Side-chain substitutions in a minibinder against a putative Se/S carrier protein

The target is a putative Se/S carrier protein-like domain-containing protein from Eubacteriales, and the sequence here may be just one domain of it. The binding site spans a helical surface and the strands and loops beside it.

Target sequence: MRPKELRIIVTFETTTAAMAFESEAKKRQIAGRLIPVPREITAGCGLSFSAPIEEKEQIYNLIQQLQYQQVLELII

Starting binder, 73 residues: SPEDDEERELLKYILRRFAREAPRFRRAARALIAMLSGEDEGAESEGNREALAKLARDFPVQFRQIVRVVRNQ

The predicted pose of the binder on its target:
């Protein structure tokens, strides 16, 4: 069983916002990837960007410039 | 490979959601889902080619990413 770890999770209203967020994260070499929203989350388009908690500051920089719904910290 | 399978399944999930958000791209999304599932007919019909061209114009970066995954099958 893989150990769970604290991650920063960004959710989105639309798939286009989710894909744009991942595209920009890749350009900035921010670790992370799109996943289906975790079970704890029922809102949004069903997609989230999941990153190691160490990327938190860079994620907050991205959300200043990109569309998103909410930002959470979850152990998953 | 398991990682390639995961990438294909995520893209199909994304395309299903996108088709609901943007009905005008539904045909293009269905064509890409079929291609990601190993079906050869996605790009061969005239209607599918036109639908895919419209998607490629509006979302060129995302379209190229999906096509790259299709071609790596």

At the start, the binder's first helix does most of the touching. Its Leu10, Tyr13 and Ile14 cover a largely nonpolar patch formed by target Met19, Leu34, Pro36, Gly46 and Leu47, while its Phe18 and Glu21 meet target Thr15. From the fourth helix, binder Gln62 reaches target Met19.

Every structure and outcome below is a computed prediction, and none is a laboratory measurement. Each variant is built from and compared with the best design so far, which I call the reference.

The first variant is p.Tyr13Asn. Binder Tyr13 lies against target Pro36, Gly46 and Leu47 and hydrogen-bonds to the Gly46 backbone. The variant is a far poorer predicted binder, so the starting design remains the reference. The binder cannot be placed reliably on the target, leaving no new contacts to read. Asparagine can form hydrogen bonds too, but it probably lacks the reach and broad ring face that suit this patch.

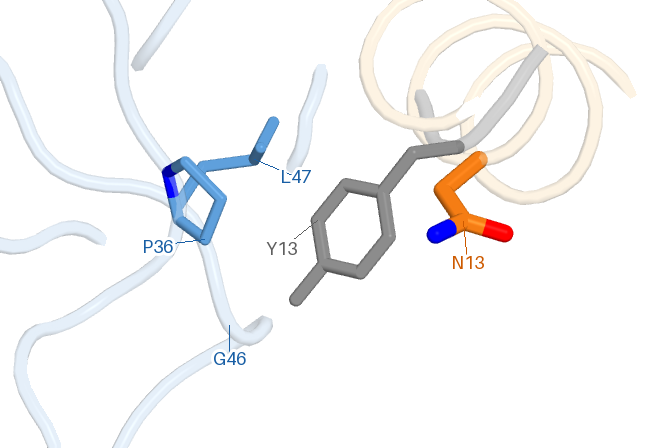
Binder p.Tyr13Asn, with the old side chain in gray, the new one in orange, and target Pro36, Gly46 and Leu47 in blue. Each close-up shows one of several predicted models, with close polar atoms joined by dashes; the description keeps to bonds found in a majority of the models.

In the second helix, p.Phe25Tyr adds a hydroxyl to a ring that has no consistent contact with the target. This is predicted to improve binding, and the variant becomes the reference. Tyr25 has no consistent contact either, but binder Ile14 now reaches target Leu34, and binder Phe18 and Phe59 both meet target Met19. The benefit may be indirect, through a shift in how the binder sits.

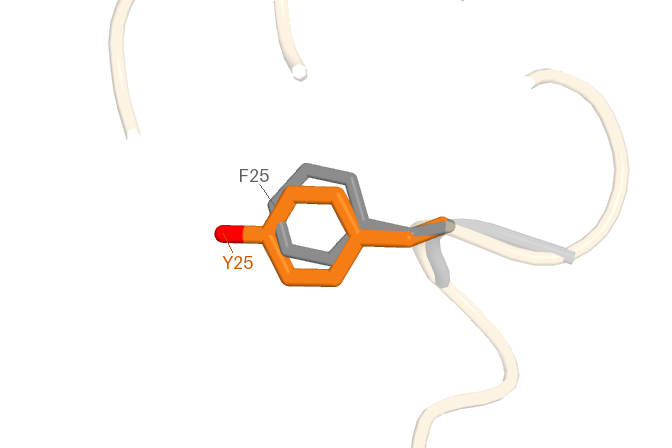
Binder p.Phe25Tyr, with the old binder overlaid on the new pose and no target residue near enough to draw.

The next variant combines p.Phe18Leu and p.Lys54Glu. Binder Phe18 touches target Thr15 and Met19, while Lys54, in the third helix, has no regular partner on the target. The pair is expected to enhance affinity greatly, and both substitutions are carried forward. Leu18 keeps the same neighbors, and Glu54 finds none. Binder Tyr25 now rests on target Thr16, and binder Gln62 gains hydrogen bonds to target Glu22 and Ser23. Meanwhile, binder Glu21 loses its packing against target Thr14 and Thr15, and binder Gln65 loses a hydrogen bond to target Lys26. The smaller leucine may let the surfaces settle together, but its effect cannot be separated from that of the charge reversal.

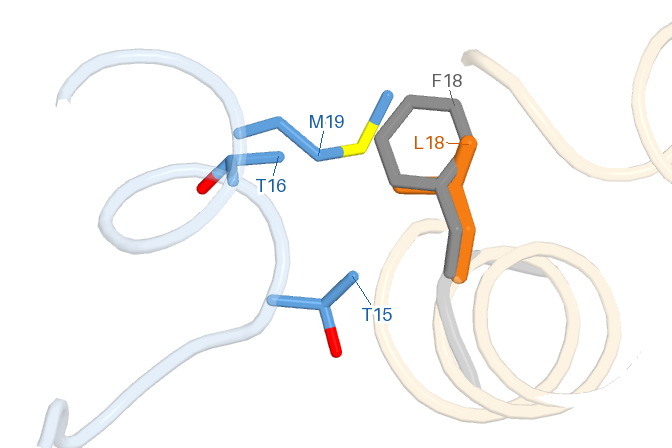
Binder p.Phe18Leu beside target Thr15, Thr16 and Met19.

With p.Ile14Trp, the change falls on a binder residue nestled among target Met19, Leu34 and Leu47. It is predicted to impair binding severely, and Ile14 stays. No trustworthy arrangement of the complex emerges. Tryptophan is also hydrophobic, so the likely problem is fitting a large, rigid indole into the space that isoleucine occupies.

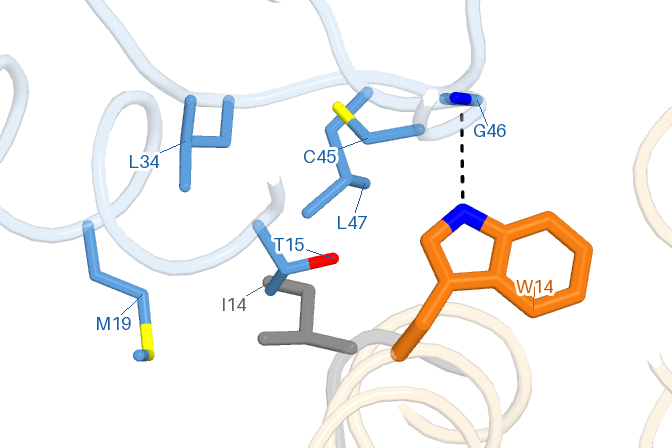
Binder p.Ile14Trp with nearby target residues, including Met19, Leu34 and Leu47.

One helical turn along, p.Arg17Asn replaces a long, positively charged side chain that leans on target Cys45. The result is a better predicted binder and becomes the reference. Asn17 touches target Thr15 instead. A shorter, uncharged residue may sit more comfortably here, although this comparison cannot tell whether losing arginine or gaining asparagine matters more.

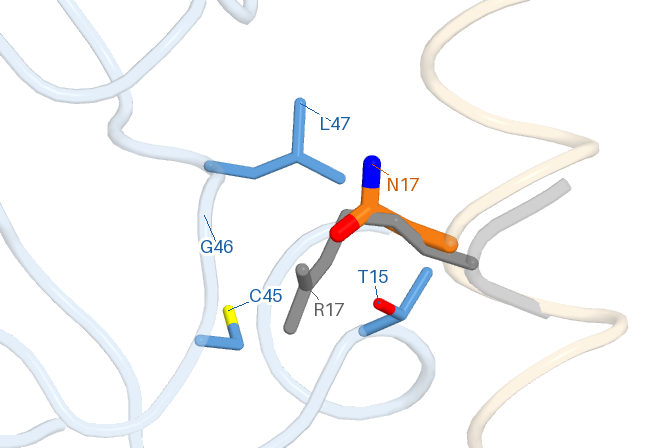
Binder p.Arg17Asn near target Thr15, Cys45, Gly46 and Leu47.

At the same position, p.Asn17Leu exchanges the amide touching target Thr15 for a nonpolar group of similar size. Predicted binding is about the same, so the reference keeps Asn17. Leu17 contacts target Thr15, Gly46 and Leu47, while binder Leu10 loses target Leu34. Since polar and nonpolar replacements serve about equally well, the earlier gain probably comes from removing arginine's length or charge.

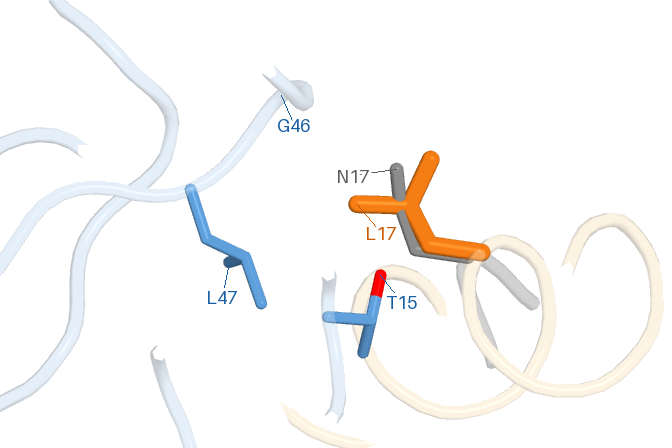
Binder p.Asn17Leu near target Thr15, Gly46 and Leu47.

The substitution p.Leu32Met alters a second-helix residue with no persistent target contact. Expected affinity is essentially unchanged, and Leu32 is retained. Methionine does not engage the target either, which fits a conservative exchange outside the interface.

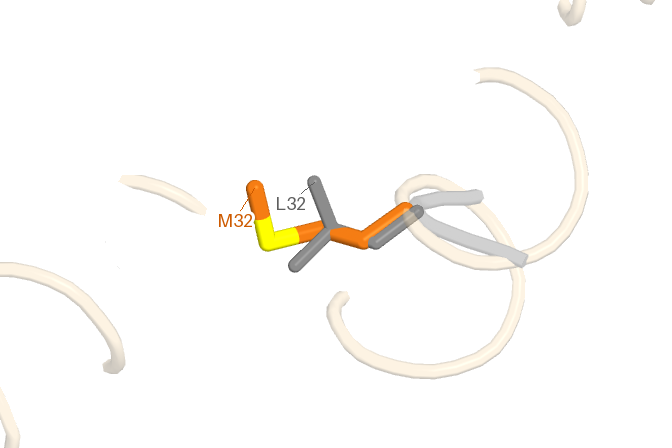
Binder p.Leu32Met, with no target residue close enough to show.

Back in the first helix, p.Leu18Met changes the side chain lying against target Thr15 and Met19. It is expected to reduce affinity and is not kept. Binder Met18 holds on to target Met19 but loses Thr15, and binder Leu10 comes away from target Leu34. A flexible, unbranched chain may fill this spot less well than leucine's forked end.

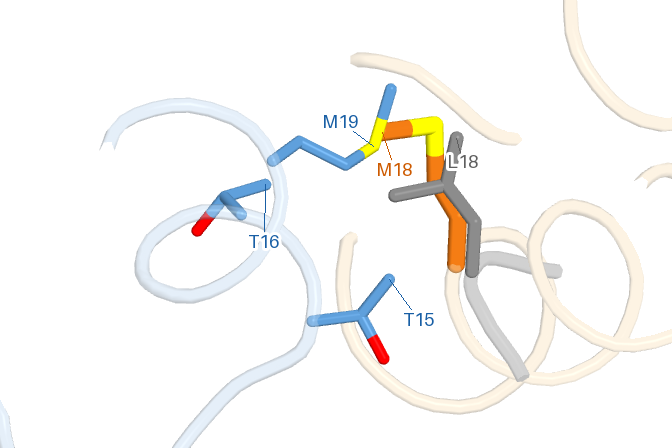
Binder p.Leu18Met alongside target Thr15, Thr16 and Met19.

In the fourth helix, p.Val61Ser replaces a valine that rests against target Ser23 and Lys26. The variant is a comparable predicted binder, and the reference stands. Ser61 only grazes those two residues, which suggests that the valine's packing here contributes little.

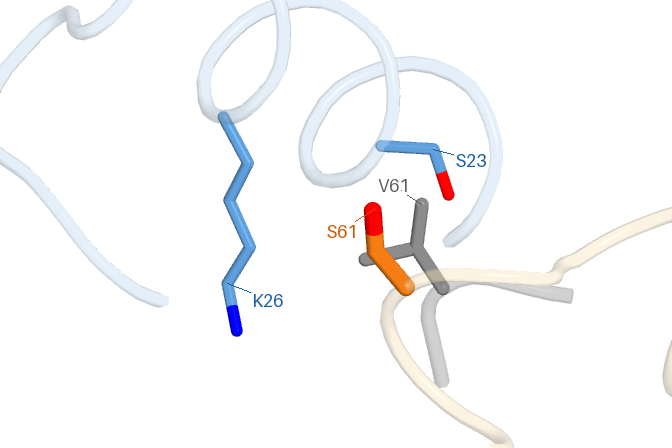
Binder p.Val61Ser facing target Ser23 and Lys26.

Another variant pairs p.Glu6Asp with p.Glu21Val. Binder Glu6 forms a salt bridge with target Arg2, and binder Glu21 hydrogen-bonds to both the backbone and side chain of target Thr15. Together they are predicted to impair binding greatly, and neither substitution is adopted. The modelled complex is too uncertain to assign contacts. Valine's side chain cannot make those hydrogen bonds, and aspartate keeps the charge with less reach, so either or both could be responsible.

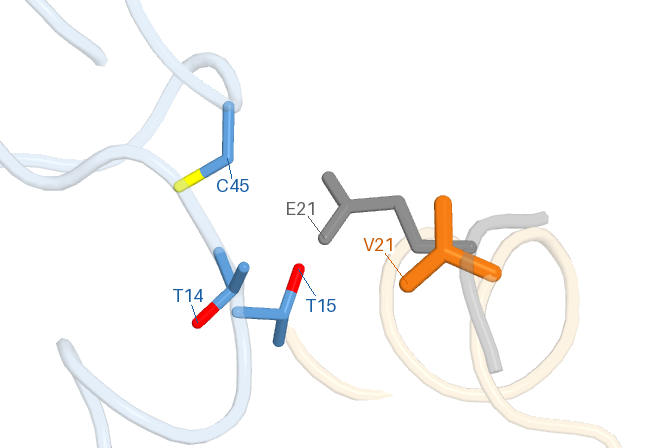
Binder p.Glu21Val with target Thr14, Thr15 and Cys45.

Next, p.Glu6Gln comes together with p.Tyr13Asn, altering both the salt bridge to target Arg2 and the ring over target Pro36, Gly46 and Leu47. This is a poorer predicted binder and is set aside. Gln6 has no lasting target contact, Asn13 only brushes target Leu47, and binder Leu10 loses target Leu34. The earlier result for p.Tyr13Asn makes the missing ring a plausible cause. The drop is milder this time, but the reference has changed too, so that is no evidence that Gln6 helps.

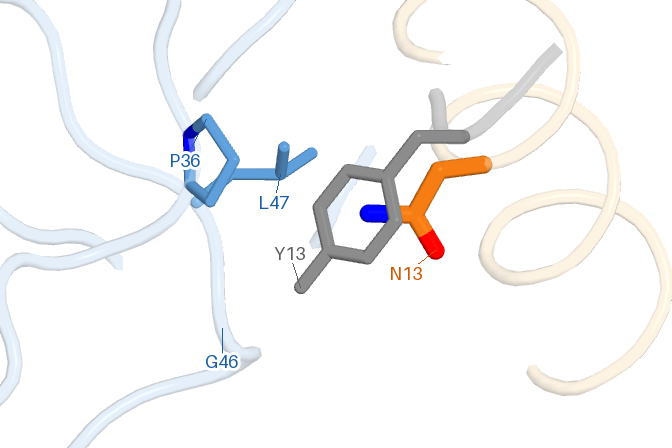
Binder p.Tyr13Asn in the paired variant, with target Pro36, Gly46 and Leu47.

The combination of p.Leu18Thr and p.Phe59Tyr changes two binder residues that share target Met19. Leu18 also touches target Thr15, while Phe59, in a loop, also touches target Thr16. The pair is expected to reduce affinity sharply, and the reference is retained. Tyr59 keeps its neighbors, but Thr18 hardly reaches its own. Binder Tyr13 also loses its packing on target Pro36 and Gly46, and binder Leu10 loses target Leu34. A small polar residue at position 18 may leave the interface underfilled, though a cost from the Tyr59 hydroxyl cannot be excluded.

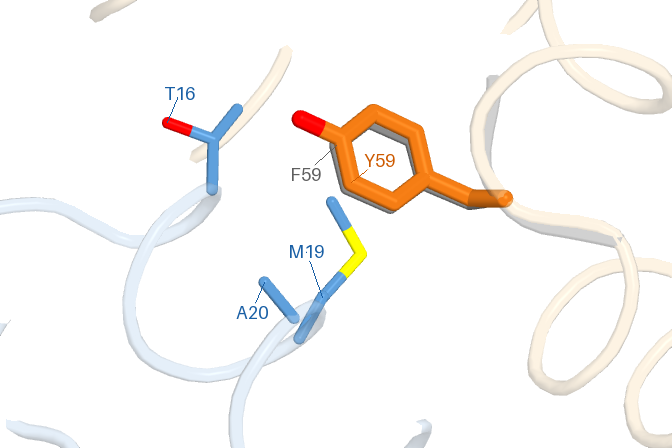
Binder p.Phe59Tyr next to target Thr16, Met19 and Ala20.

On its own, p.Glu21Lys reverses the charge of the residue that hydrogen-bonds to target Thr15. It is predicted to impair binding, so Glu21 stays. Lys21 makes only glancing contact with target Thr15 and Cys45. Binder Asn17 picks up a hydrogen bond to target Thr15 and contact with Leu47, binder Leu10 reaches target Arg33, and binder Tyr13 loses its packing on target Gly46. The additions apparently do not make up for the carboxylate, which can accept hydrogen bonds from a backbone amide and a hydroxyl as lysine cannot.

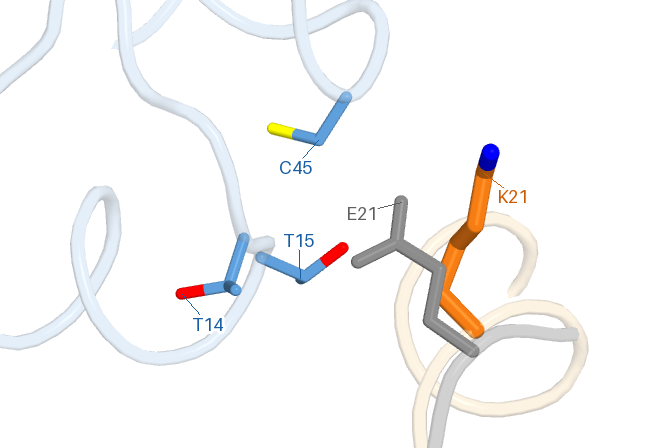
Binder p.Glu21Lys beside target Thr14, Thr15 and Cys45.

With p.Ala31Leu, a small second-helix residue that makes no sustained target contact becomes larger. Predicted binding stays about level, and Ala31 is kept. Leu31 also remains clear of the target, so the added hydrophobic surface presumably has nothing there to cover.

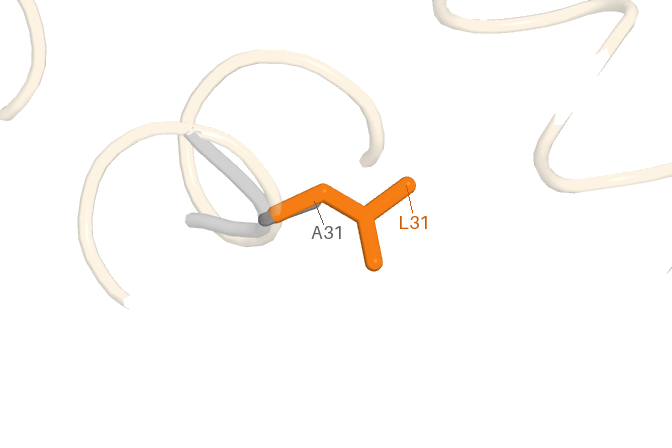
Binder p.Ala31Leu, with no target residue within drawing distance.

The substitution p.Leu10Ile moves the branch point of a side chain that touches target Leu34 and Ile35 in the reference. It makes no appreciable difference to expected affinity, and Leu10 remains. Ile10 only skims target Arg33 and Leu34. Close packing here seems dispensable, as p.Asn17Leu also suggests, so losing the Leu10 contact is a weak explanation for the declines in other variants.

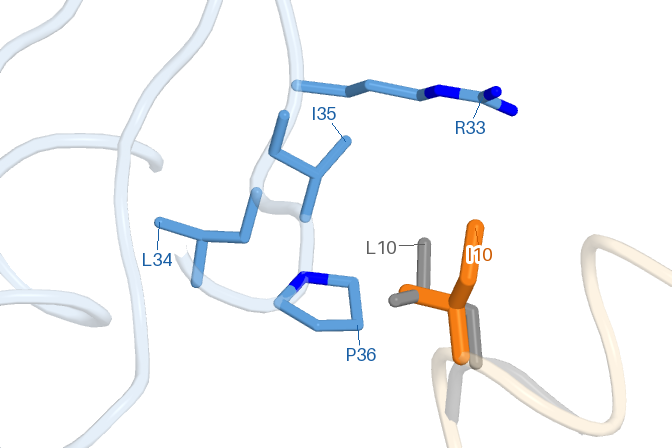
Binder p.Leu10Ile along target Arg33, Leu34, Ile35 and Pro36.

The same isomer exchange, as p.Leu18Ile, affects the leucine against target Thr15 and Met19. This variant is a poorer predicted binder and is not carried forward. Ile18 touches both residues, and the only contact lost is between binder Leu10 and target Leu34, so the contacts do not really explain the result. Branching next to the backbone may fit the space, or the helix, less well.

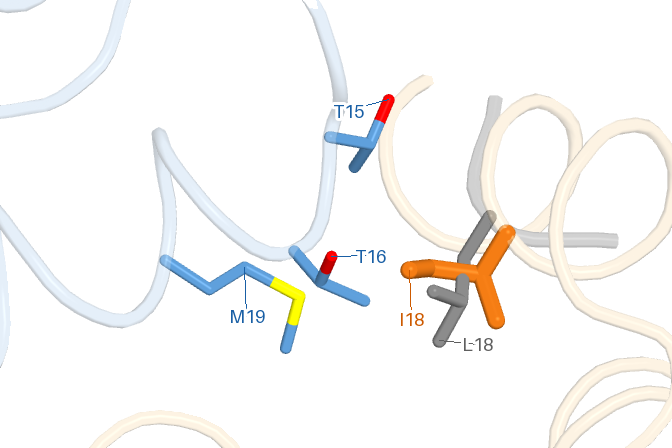
Binder p.Leu18Ile with target Thr15, Thr16 and Met19.

With p.Leu18Ser, that leucine on target Thr15 and Met19 gives way to a small polar residue. The change is predicted to impair binding severely, and Leu18 stays. Ser18 scarcely meets either neighbor, binder Tyr25 loses target Thr16, and binder Glu21 gains contact with target Thr14. The likely cause is lost nonpolar bulk, which agrees with the large drop for the threonine-containing variant and the milder ones for methionine and isoleucine.

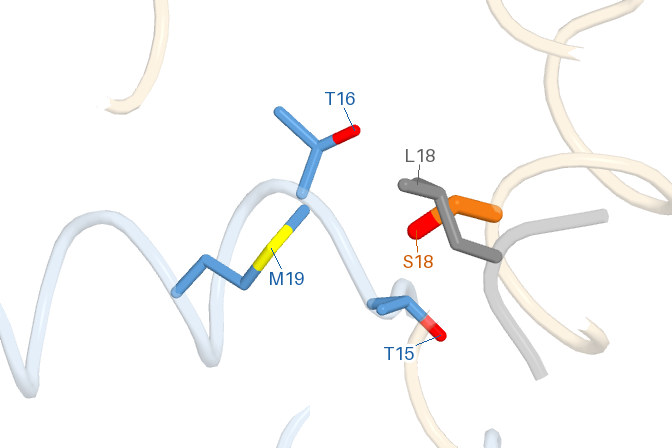
Binder p.Leu18Ser opposite target Thr15, Thr16 and Met19.

The best design overall carries p.Arg17Asn, p.Phe18Leu, p.Phe25Tyr and p.Lys54Glu. It is a far better predicted binder than the starting design, and its interface is modelled with confidence.

Final sequence: SPEDDEERELLKYILRNLAREAPRYRRAARALIAMLSGEDEGAESEGNREALAELARDFPVQFRQIVRVVRNQ

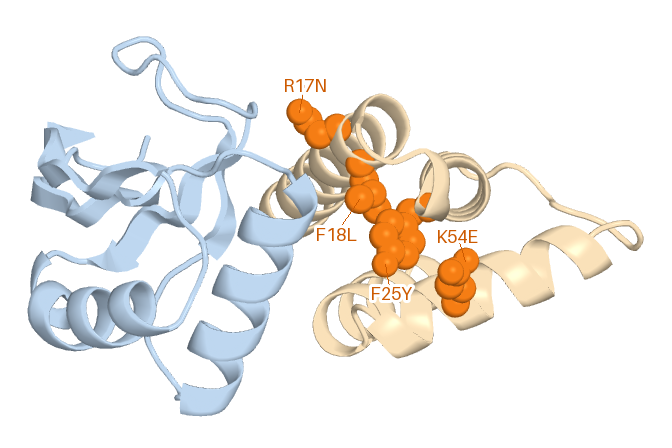
The whole final complex, with the target in pale blue, the binder in pale orange, and side chains that differ from the start as orange spheres.

For this target, the predictions favor an interface carried by binder positions 13, 14, 18 and 21 on the first helix. They favor tyrosine at 13, covering target Pro36, Gly46 and Leu47 and bonding to the Gly46 backbone, and a compact hydrophobe such as isoleucine at 14, among target Met19, Leu34 and Leu47. At 18, leucine against target Thr15 and Met19 does better than even its close relatives. At 21, glutamate supplies the hydrogen bonds to target Thr15.

Around that core, binder position 17 fares better with a medium-sized neutral residue than with arginine, and position 25 with tyrosine than with phenylalanine. Binder Glu6 pairs with target Arg2, binder Phe59 covers target Thr16 and Met19, and binder Gln62 bonds to target Glu22, Ser23 and the Met19 backbone. These are reasonable to keep, as is Glu54, though none is tested alone. Binder positions 10, 31, 32 and 61 tolerate the substitutions tried without benefiting. The predictions argue against trading the ring at 13 for a short polar group, crowding 14 with a bulky aromatic, shrinking or reshaping the leucine at 18, and removing the hydrogen-bond acceptor at 21.